# Minibinder mutations at a helix-and-loop surface of KAD

The target was KAD, a protein from the microsporidian parasite Hepatospora eriocheir. The site was a surface formed by several helices and their adjoining loops, and the binder was a helical protein of 94 residues.

Target sequence: MEAIYFSFIGKPGCGKSTILKQINEEYHVNVIFLGEELRKRKLVNGSDLLSTEKLECILEEMIKGIKQTHADKKEITIIFDGFPRTLSQISGKFPLKSTFVINIDENVAKERINNRKGNRNDDKDNKVIEERFKKFFKETQPAIENLKSLDLVIEIDGNKSKEEVYKKVKDVIEEKKYFKKKI

Starting binder sequence: LEEELKREMRDFIADLRDDGDDLDDDEIDQRRAKFIRKINKRVLRRGKREGNEERARNIVFRALRRLRRLLKRYRRRNGGDDDDDDDDDDDVDW

Predicted complex (target, then binder):
């Protein structure tokens, strides 16, 4: 059995989880929601490079379970949600066919979060968003640039509406024939 | 091509050693990122000329795994701690 790997990486507030849930419903894919899994295992991510190997072990366990569930298939599609997050996590252990990078402006991300909270406009929430953007640019952007230098990145404009962003993602999936539709 | 990459990785590690204890982890990460981008662009460009981008990407991934191991050994020596694992030096990938 062969696994074909994809990744979705998104800036804070980009709506990546919503898009991935819709893809999971419409296509024969196996999404690994890494953040949810780490929280379920009570692994607060304080670890860095040494935890890369631990993270790889967790991913291998999850992939093994997916393969057992689909043991009758010759090929499965696996989508990582939020991996890789750092340059050190790019090792070819899970060779990516492509990576969808969903970009969003920091101001748009703040607007989406504030609107969800009824326009509270809390300065503390805005500061949390700002810190998440700083962390993304320090740690994740170098990984994206590495993948981009290998022509393994598809950039998606996440500033559009949810429907427009999803339509763009679908258009790429169908043009490239990346995922099989369920019906 | 892969022998060239092995030499360049050795040179990269040697340059880190020459700069010694003055480098912090952020500086090492910046140097690694620049080095990797340069290698990726050159190897992928060659793969495009030869009509085999997938082969070029596989070469890069093997090189990245080797570099990660070399950097792990370099950091263990500069970390000054005895809790490192010595069984990670694997020379079979080339």
């Amino acid at each position: 059995m062969e696994a074909i790997y994809f990744s979705f990486i998104g800036k804070p507030g980009c709506g990546k989880s919503t898009i991935l849930k819709q893809i999971n419903e419409e296509y024969h894919v196996n999404v690994i929601f890494l953040g949810e899994e780490l929280r379920k295992r009570k692994l607060v991510n304080g670890s860095d490079l040494l935890s890369t190997e631990k993270l790889e072990c967790i991913l291998e366990e999850m992939i093994k379970g997916i393969k057992q569930t689909h043991a009758d298939k010759k090929e499965i599609t696996i989508i990582f949600d939020g991996f890789p997050r750092t340059l050190s996590q790019i090792s070819g252990k899970f060779p990516l066919k492509s990576t969808f990078v969903i970009n969003i402006d920091e101001n748009v991300a703040k607007e989406r979060i504030n609107n969800r909270k009824g326009n509270r406009n809390d300065d503390k929430d805005n500061k949390v968003i700002e810190e998440r953007f700083k962390k993304f640019f320090k740690e994740t952007q170098p990984a994206i640039e590495n993948l981009k230098s290998l022509d393994l990145v598809i950039e998606i404009d996440g500033n559009k509406s949810k429907e427009e962003v999803y339509k763009k993602v679908k258009d790429v999936i169908e043009e490239k024939k990346y995922f099989k539709k369920k019906i | 091509l892969e022998e060239e990459l092995k030499r360049e990785m050795r040179d990269f590690i040697a340059d880190l050693r020459d700069d010694g204890d003055d480098l912090d982890d952020d500086e090492i990460d910046q140097r690694r990122a620049k080095f990797i981008r340069k290698i990726n662009k050159r190897v992928l460009r060659r793969g495009k000329r030869e009509g085999n981008e997938e082969r070029a990407r596989n070469i890069v991934f093997r090189a990245l795994r080797r570099l990660r191991r070399l950097l792990k050994r370099y950091r263990r020596r500069n970390g000054g701690d005895d809790d490192d694992d010595d069984d990670d030096d694997d020379d079979v990938d080339w």

The site included target Leu87 to Gly92 and target Pro142 to Leu152, with Glu53, Glu56 and Lys138 at its edges. The binder faced it with its second and third helices. All structures were computed, and each verdict on binding describes the predicted quality of an interface that was never tested experimentally.

Each design was made from, and compared with, the current lead, initially the starting binder. Mutated positions always belong to the binder.

## The central contacts of the second and third helices

Lysine in place of Arg37, with glutamate in place of Asn40, was predicted to be strongly deleterious. Arg37 had only grazed the target, but Asn40 had hydrogen-bonded to target Asn146 and Ser149 and rested against Leu150. No reliable binding pose emerged. A longer, charged side chain may fit poorly at position 40, although the mutations were not separated.

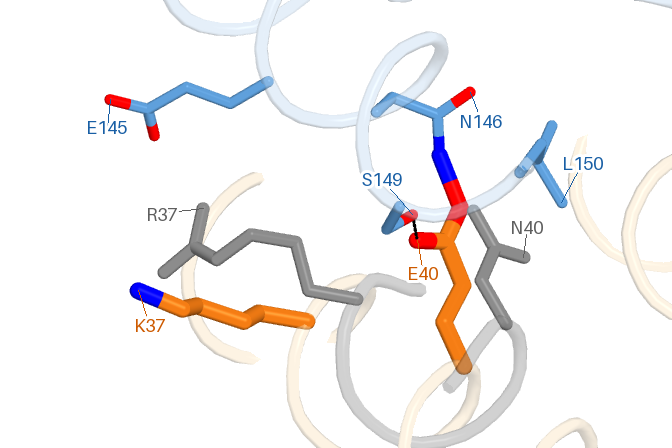
Glutamate at binder position 40 and lysine at 37 near target Glu145, Asn146, Ser149 and Leu150, with old side chains gray, new ones orange and target residues blue. These views use one predicted model apiece and draw its polar contacts as dashes; only those that persist from model to model count as bonds in the text.

Methionine in place of Phe61 was predicted to be deleterious. The ring had lain against target Ile90, Gly92 and Leu150, and without it the binder could not be placed with confidence. This patch may suit a flat, rigid side chain better than a flexible one.

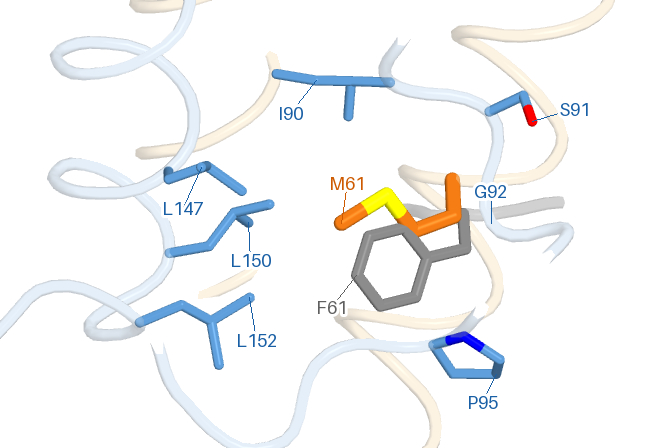
Methionine at binder position 61, with target Ile90 to Gly92, Pro95 and Leu150.

Glycine in place of Val60 and isoleucine in place of Arg65 together had a deleterious predicted effect. Val60 had touched target Leu150 and Arg65 target Ser91, and the new pose was uncertain. Glycine removes a nonpolar side chain and tends to destabilize helices, which could account for some of the loss.

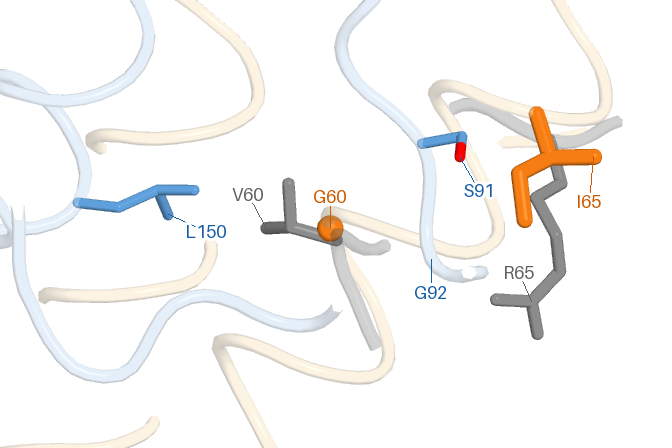
Isoleucine at binder position 65 and glycine at 60, with target Ser91, Gly92 and Leu150.

Serine in place of Asn40, with glutamate in place of Asp83, was predicted to be strongly beneficial, and this design became the current lead. Serine kept a hydrogen bond to target Asn146 and the contact with Leu150, while giving up the bonds to Ser149 and the Asn146 backbone. Binder Ile36, Arg37 and Lys41 now packed against target Asn146, Glu145 and Ser149, respectively, suggesting that the smaller residue let the helix settle closer. Position 83 made no lasting target contact in either form, though a contribution from it was not excluded.

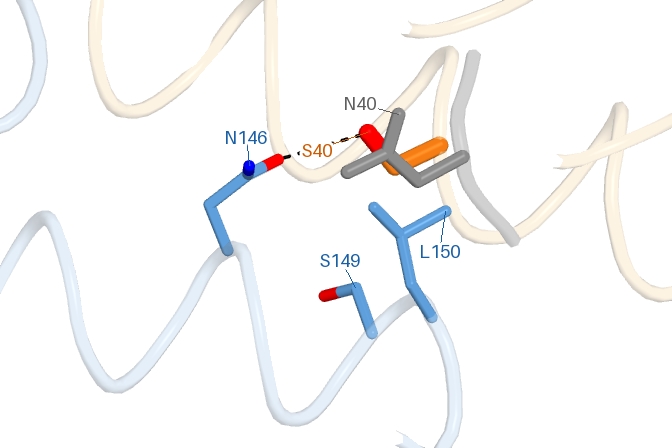
Serine at binder position 40, with target Asn146, Ser149 and Leu150.

## The Leu150 region and the neighboring loop

Phenylalanine in place of Leu44, with aspartate in place of Lys48, was predicted to be strongly deleterious. Leu44 had covered target Leu150 and Asp151, and Lys48 had formed a salt bridge with Asp151. The modelled complex became unreliable, perhaps through crowding by the ring, repulsion between the aspartates, or both.

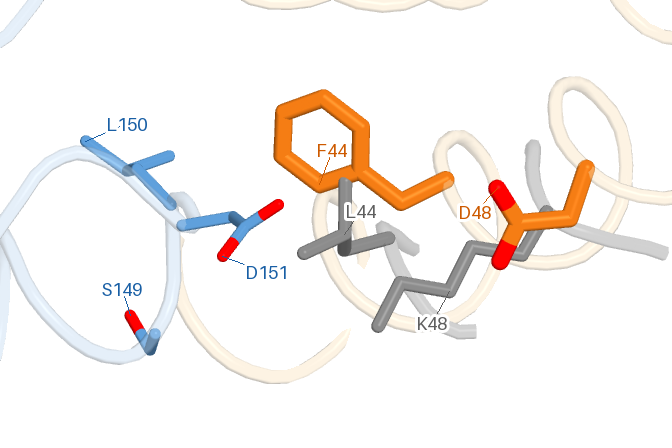
Phenylalanine at binder position 44 and aspartate at 48, with target Ser149, Leu150 and Asp151.

For methionine in place of Arg57 and lysine in place of Leu64, the prediction was strongly deleterious. Arg57 had hydrogen-bonded to the backbone of target Leu150 and lain along Leu150 and Leu152, while Leu64 had met target Ile90. No dependable pose was found. Methionine cannot donate that bond, and lysine would bring a charge to a nonpolar contact.

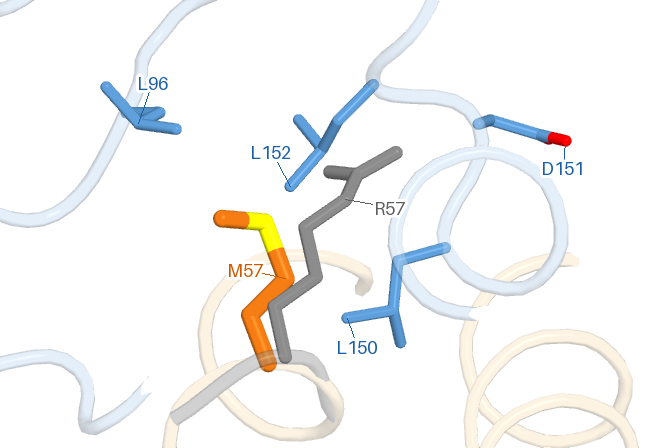
Methionine at binder position 57, overlaid on the earlier design's pose, with target Leu96 and Leu150 to Leu152.

Histidine in place of Lys41, combined with leucine in place of Phe61, was predicted to be strongly deleterious. The binder shifted, and histidine only brushed target Ser149, against which lysine had packed. Leucine retained target Ser91 and Gly92 but lost Ile90 and Leu150, consistent with a preference for an aromatic ring at 61.

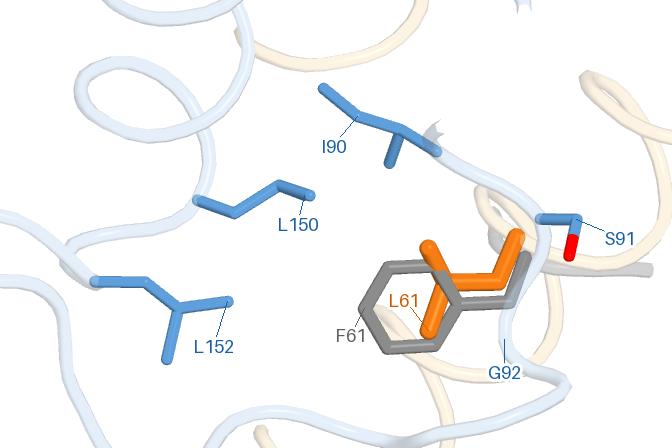
Leucine at binder position 61, with target Ile90 to Gly92, Leu150 and Leu152.

A design with isoleucine in place of Leu44 and glutamine in place of Arg68 was predicted to be strongly deleterious. Isoleucine held target Leu150 but not Asp151. Arg68 had contacted target Thr52, formed a salt bridge with Glu56 and hydrogen-bonded to the Ser88 backbone, whereas the shorter, uncharged glutamine hardly reached the surface. The bond from binder Arg32 to target Ser88 and the contact of binder Phe61 with target Ser91 also disappeared.

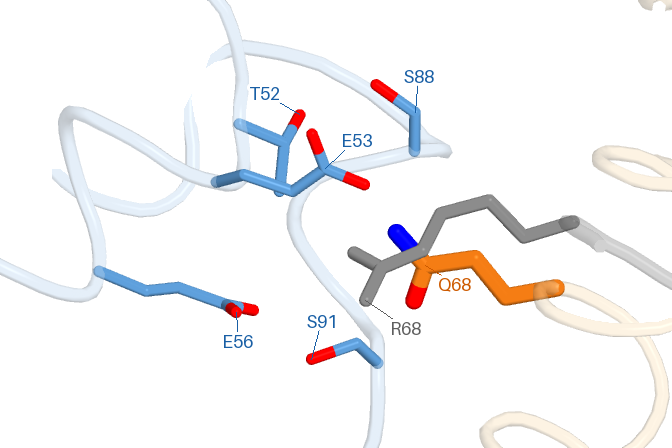
Glutamine at binder position 68, with target Thr52, Glu53, Glu56, Ser88 and Ser91.

Glutamate in place of Arg37, isoleucine in place of Leu44 and aspartate in place of Arg65 were jointly predicted to be deleterious. Position 37 lost its contact with target Glu145, possibly through charge repulsion, and isoleucine again missed target Asp151. Aspartate stayed against target Ser91 and gained a hydrogen bond to the Gly92 backbone, but binder Arg32 lost its bond to target Ser88.

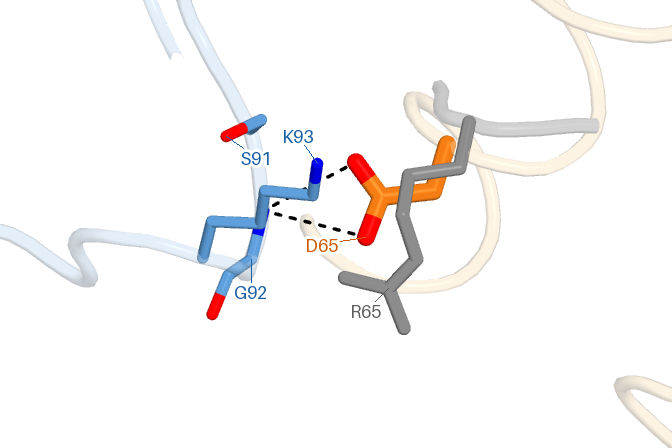
Aspartate at binder position 65, with target Ser91, Gly92 and Lys93.

Valine in place of both Arg37 and Leu44, with glutamine in place of Arg57, was strongly deleterious in the prediction. Val37 and Gln57 preserved their predecessors' contacts, while Val44 kept target Leu150 and lost Asp151. The pose moved, bringing binder Ser40 against target Ser149 and binder Phe61 against target Leu152, and breaking the bond from binder Arg32 to target Ser88. Shortening position 44 or removing the charge at 57 may have mattered, but the contacts did not clearly explain so large a loss.

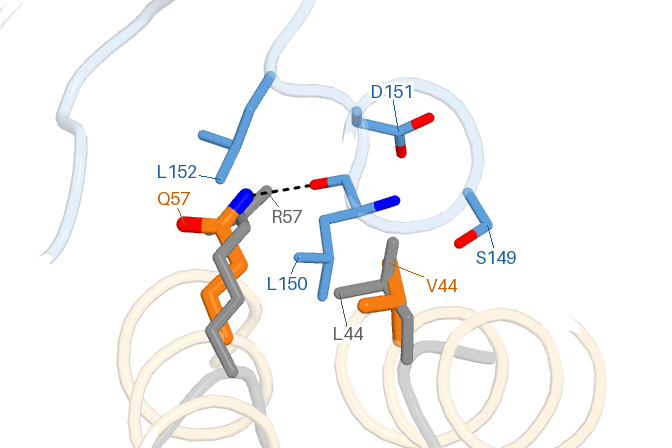
Glutamine at binder position 57 and valine at 44, with target Ser149 to Leu152.

Phenylalanine in place of Lys48, arginine in place of Leu64 and tryptophan in place of Arg68 were together predicted to be strongly deleterious. They removed the partners for the salt bridges to target Asp151 and Glu56 and put a long, charged residue beside target Ile90. The binder's placement was too uncertain to show which mattered most.

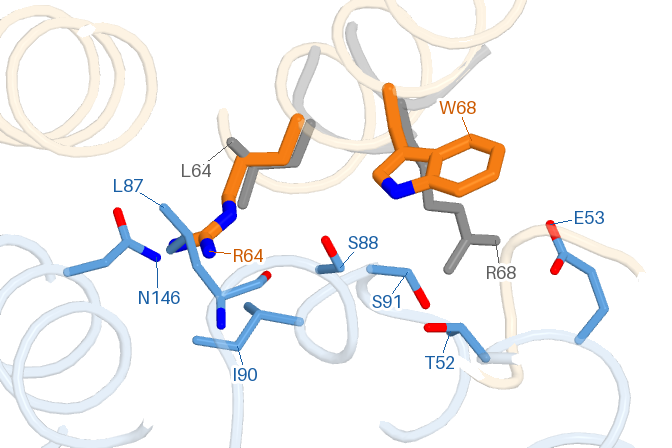
Tryptophan at binder position 68 and arginine at 64, overlaid on the earlier design's pose, near target Thr52, Glu53, Leu87, Ser88, Ile90 and Ser91.

## The Glu145 edge and the residues around Ile90

Valine in place of Arg37, this time alone, was predicted to be beneficial and gave the new current lead. Both residues packed against target Glu145, so the contacts left the gain unexplained. A compact side chain may provide the same packing with less flexibility to lose. The result also pointed to the mutations at 44 and 57 as the likely liabilities in the earlier design containing Val37.

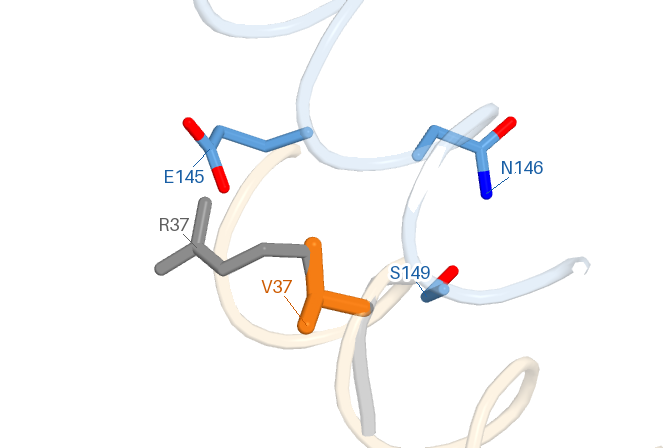
Valine at binder position 37, with target Glu145, Asn146 and Ser149.

Serine in place of Lys48, with threonine in place of Arg65, was predicted to be neutral and was not carried forward. The salt bridge to target Asp151 and the hydrogen bond to the target Ser91 backbone both vanished, while binder Phe61 gained contact with target Pro95 and Leu152. Either those polar interactions contributed little or the added packing offset their loss.

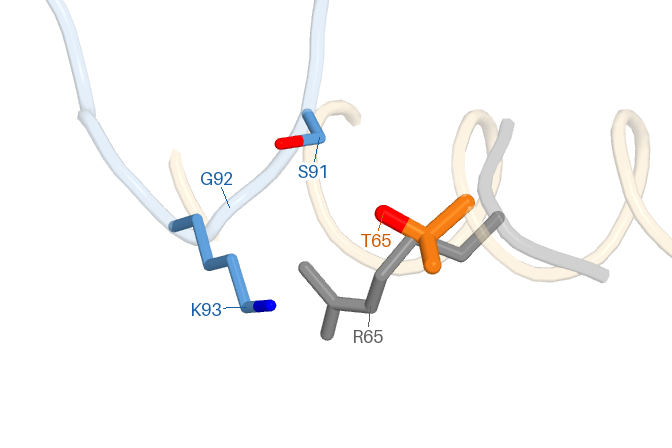
Threonine at binder position 65, with target Ser91, Gly92 and Lys93.

With lysine in place of Arg57 and phenylalanine in place of Leu64, the predicted effect was strongly deleterious. No convincing pose remained. Lysine kept the charge but may not have reproduced arginine's fit against target Leu150 and Leu152, and phenylalanine may have been too bulky beside target Ile90.

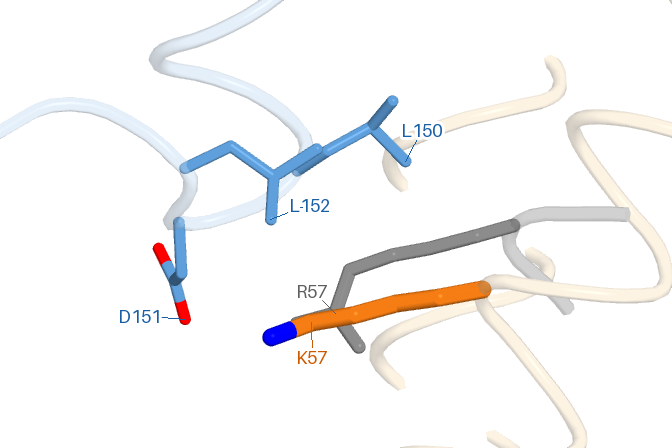
Lysine at binder position 57, with target Leu150, Asp151 and Leu152.

Alanine in place of both Arg32 and Ile36, with tyrosine in place of Phe61, was predicted to be beneficial, and the design became the current lead. Position 32 gave up its hydrogen bond to target Ser88. In a shifted pose, Ala36 stayed against target Leu87 and formed a backbone hydrogen bond with Asn146, binder Ala33 reached target Pro142, and binder Arg68 packed against target Ser88. Tyrosine covered target Ile90, Ser91 and Gly92 but no longer Leu150. The smaller side chains may have allowed a closer approach, though no mutation could be credited individually.

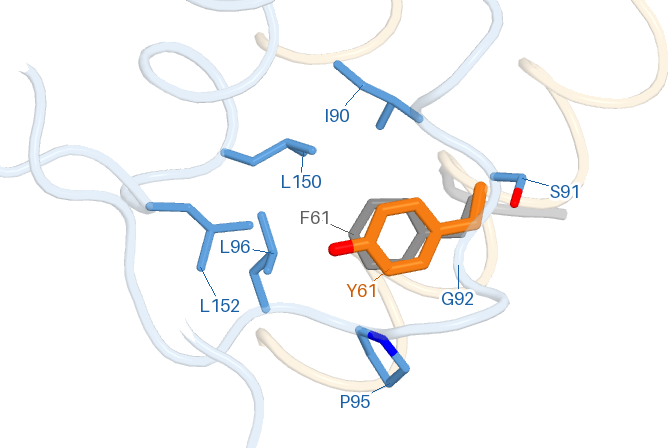
Tyrosine at binder position 61, with target Ile90 to Gly92, Pro95, Leu96, Leu150 and Leu152.

Arginine in place of Lys48, with phenylalanine in place of Tyr61, was predicted to be deleterious. The pose moved, yet arginine kept the salt bridge to target Asp151, phenylalanine added contacts with target Pro95 and Leu150, and binder Glu53 no longer sat near the like charge of Asp151. These seemingly favorable changes did not explain the outcome.

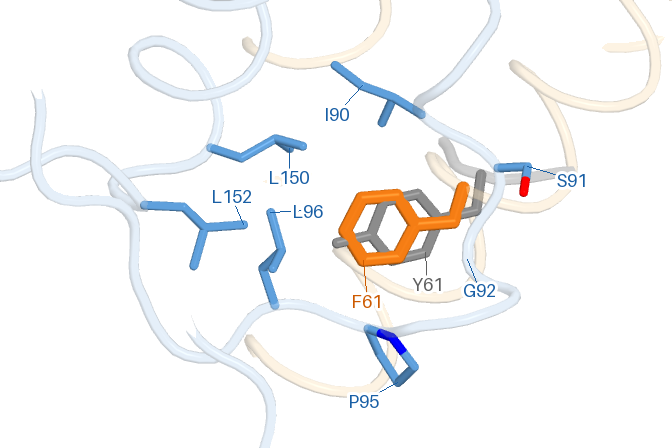
Phenylalanine at binder position 61, with target Ile90 to Gly92, Pro95, Leu96, Leu150 and Leu152.

Leucine in place of Ala32 and serine in place of Leu64 were predicted to be neutral as a pair, leaving the current lead unchanged. Position 32 gained packing against target Leu87, while position 64 nearly lost target Ile90. As the pose shifted, binder Arg68 exchanged its packing against target Ser88 for a salt bridge with target Glu53, and binder Ala36 lost its backbone bond to target Asn146. Gains and losses may have balanced.

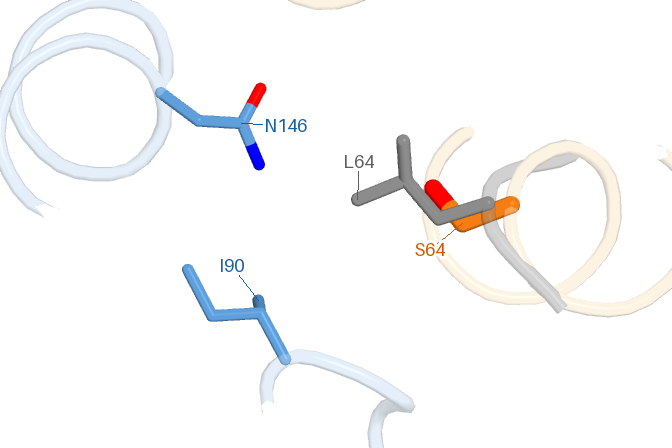
Serine at binder position 64, with target Ile90 and Asn146.

## The interface as a whole

The best design carried Ala32, Ala36, Val37, Ser40, Tyr61 and Glu83. Its interface was modelled with confidence and predicted to be far better than that of the starting binder.

Final binder sequence: LEEELKREMRDFIADLRDDGDDLDDDEIDQRAAKFAVKISKRVLRRGKREGNEERARNIVYRALRRLRRLLKRYRRRNGGDDEDDDDDDDDVDW

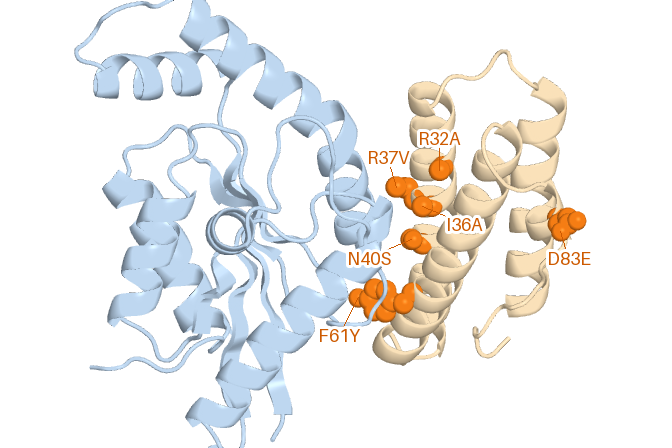
The final complex, with the target pale blue, the binder pale orange and side chains that differ from the start shown as orange spheres.

The predictions favored compact residues where the binder's second helix met target Leu87, Glu145 and Asn146: alanine at 36, valine at 37 and serine at 40. Around target Leu150, they favored retaining binder Leu44, Arg57 and Val60. Against target Ile90 to Gly92, they favored an aromatic ring at 61, with tyrosine in the best design, alongside Leu64 and an Arg68 able to reach the target Ser88 backbone. Binder Lys48 and Arg65 appeared more dispensable, since small polar residues were tolerated there together.

The predictions disfavored methionine at 61 and, in combination with other mutations, leucine at 61, acidic residues at 37, 40, 48 or 65, large or charged residues at 64, and every replacement tried at 44, 57, 60 or 68. Because most mutations were made in groups, only the preferences for valine over arginine at 37 and phenylalanine over methionine at 61 rested on isolated changes.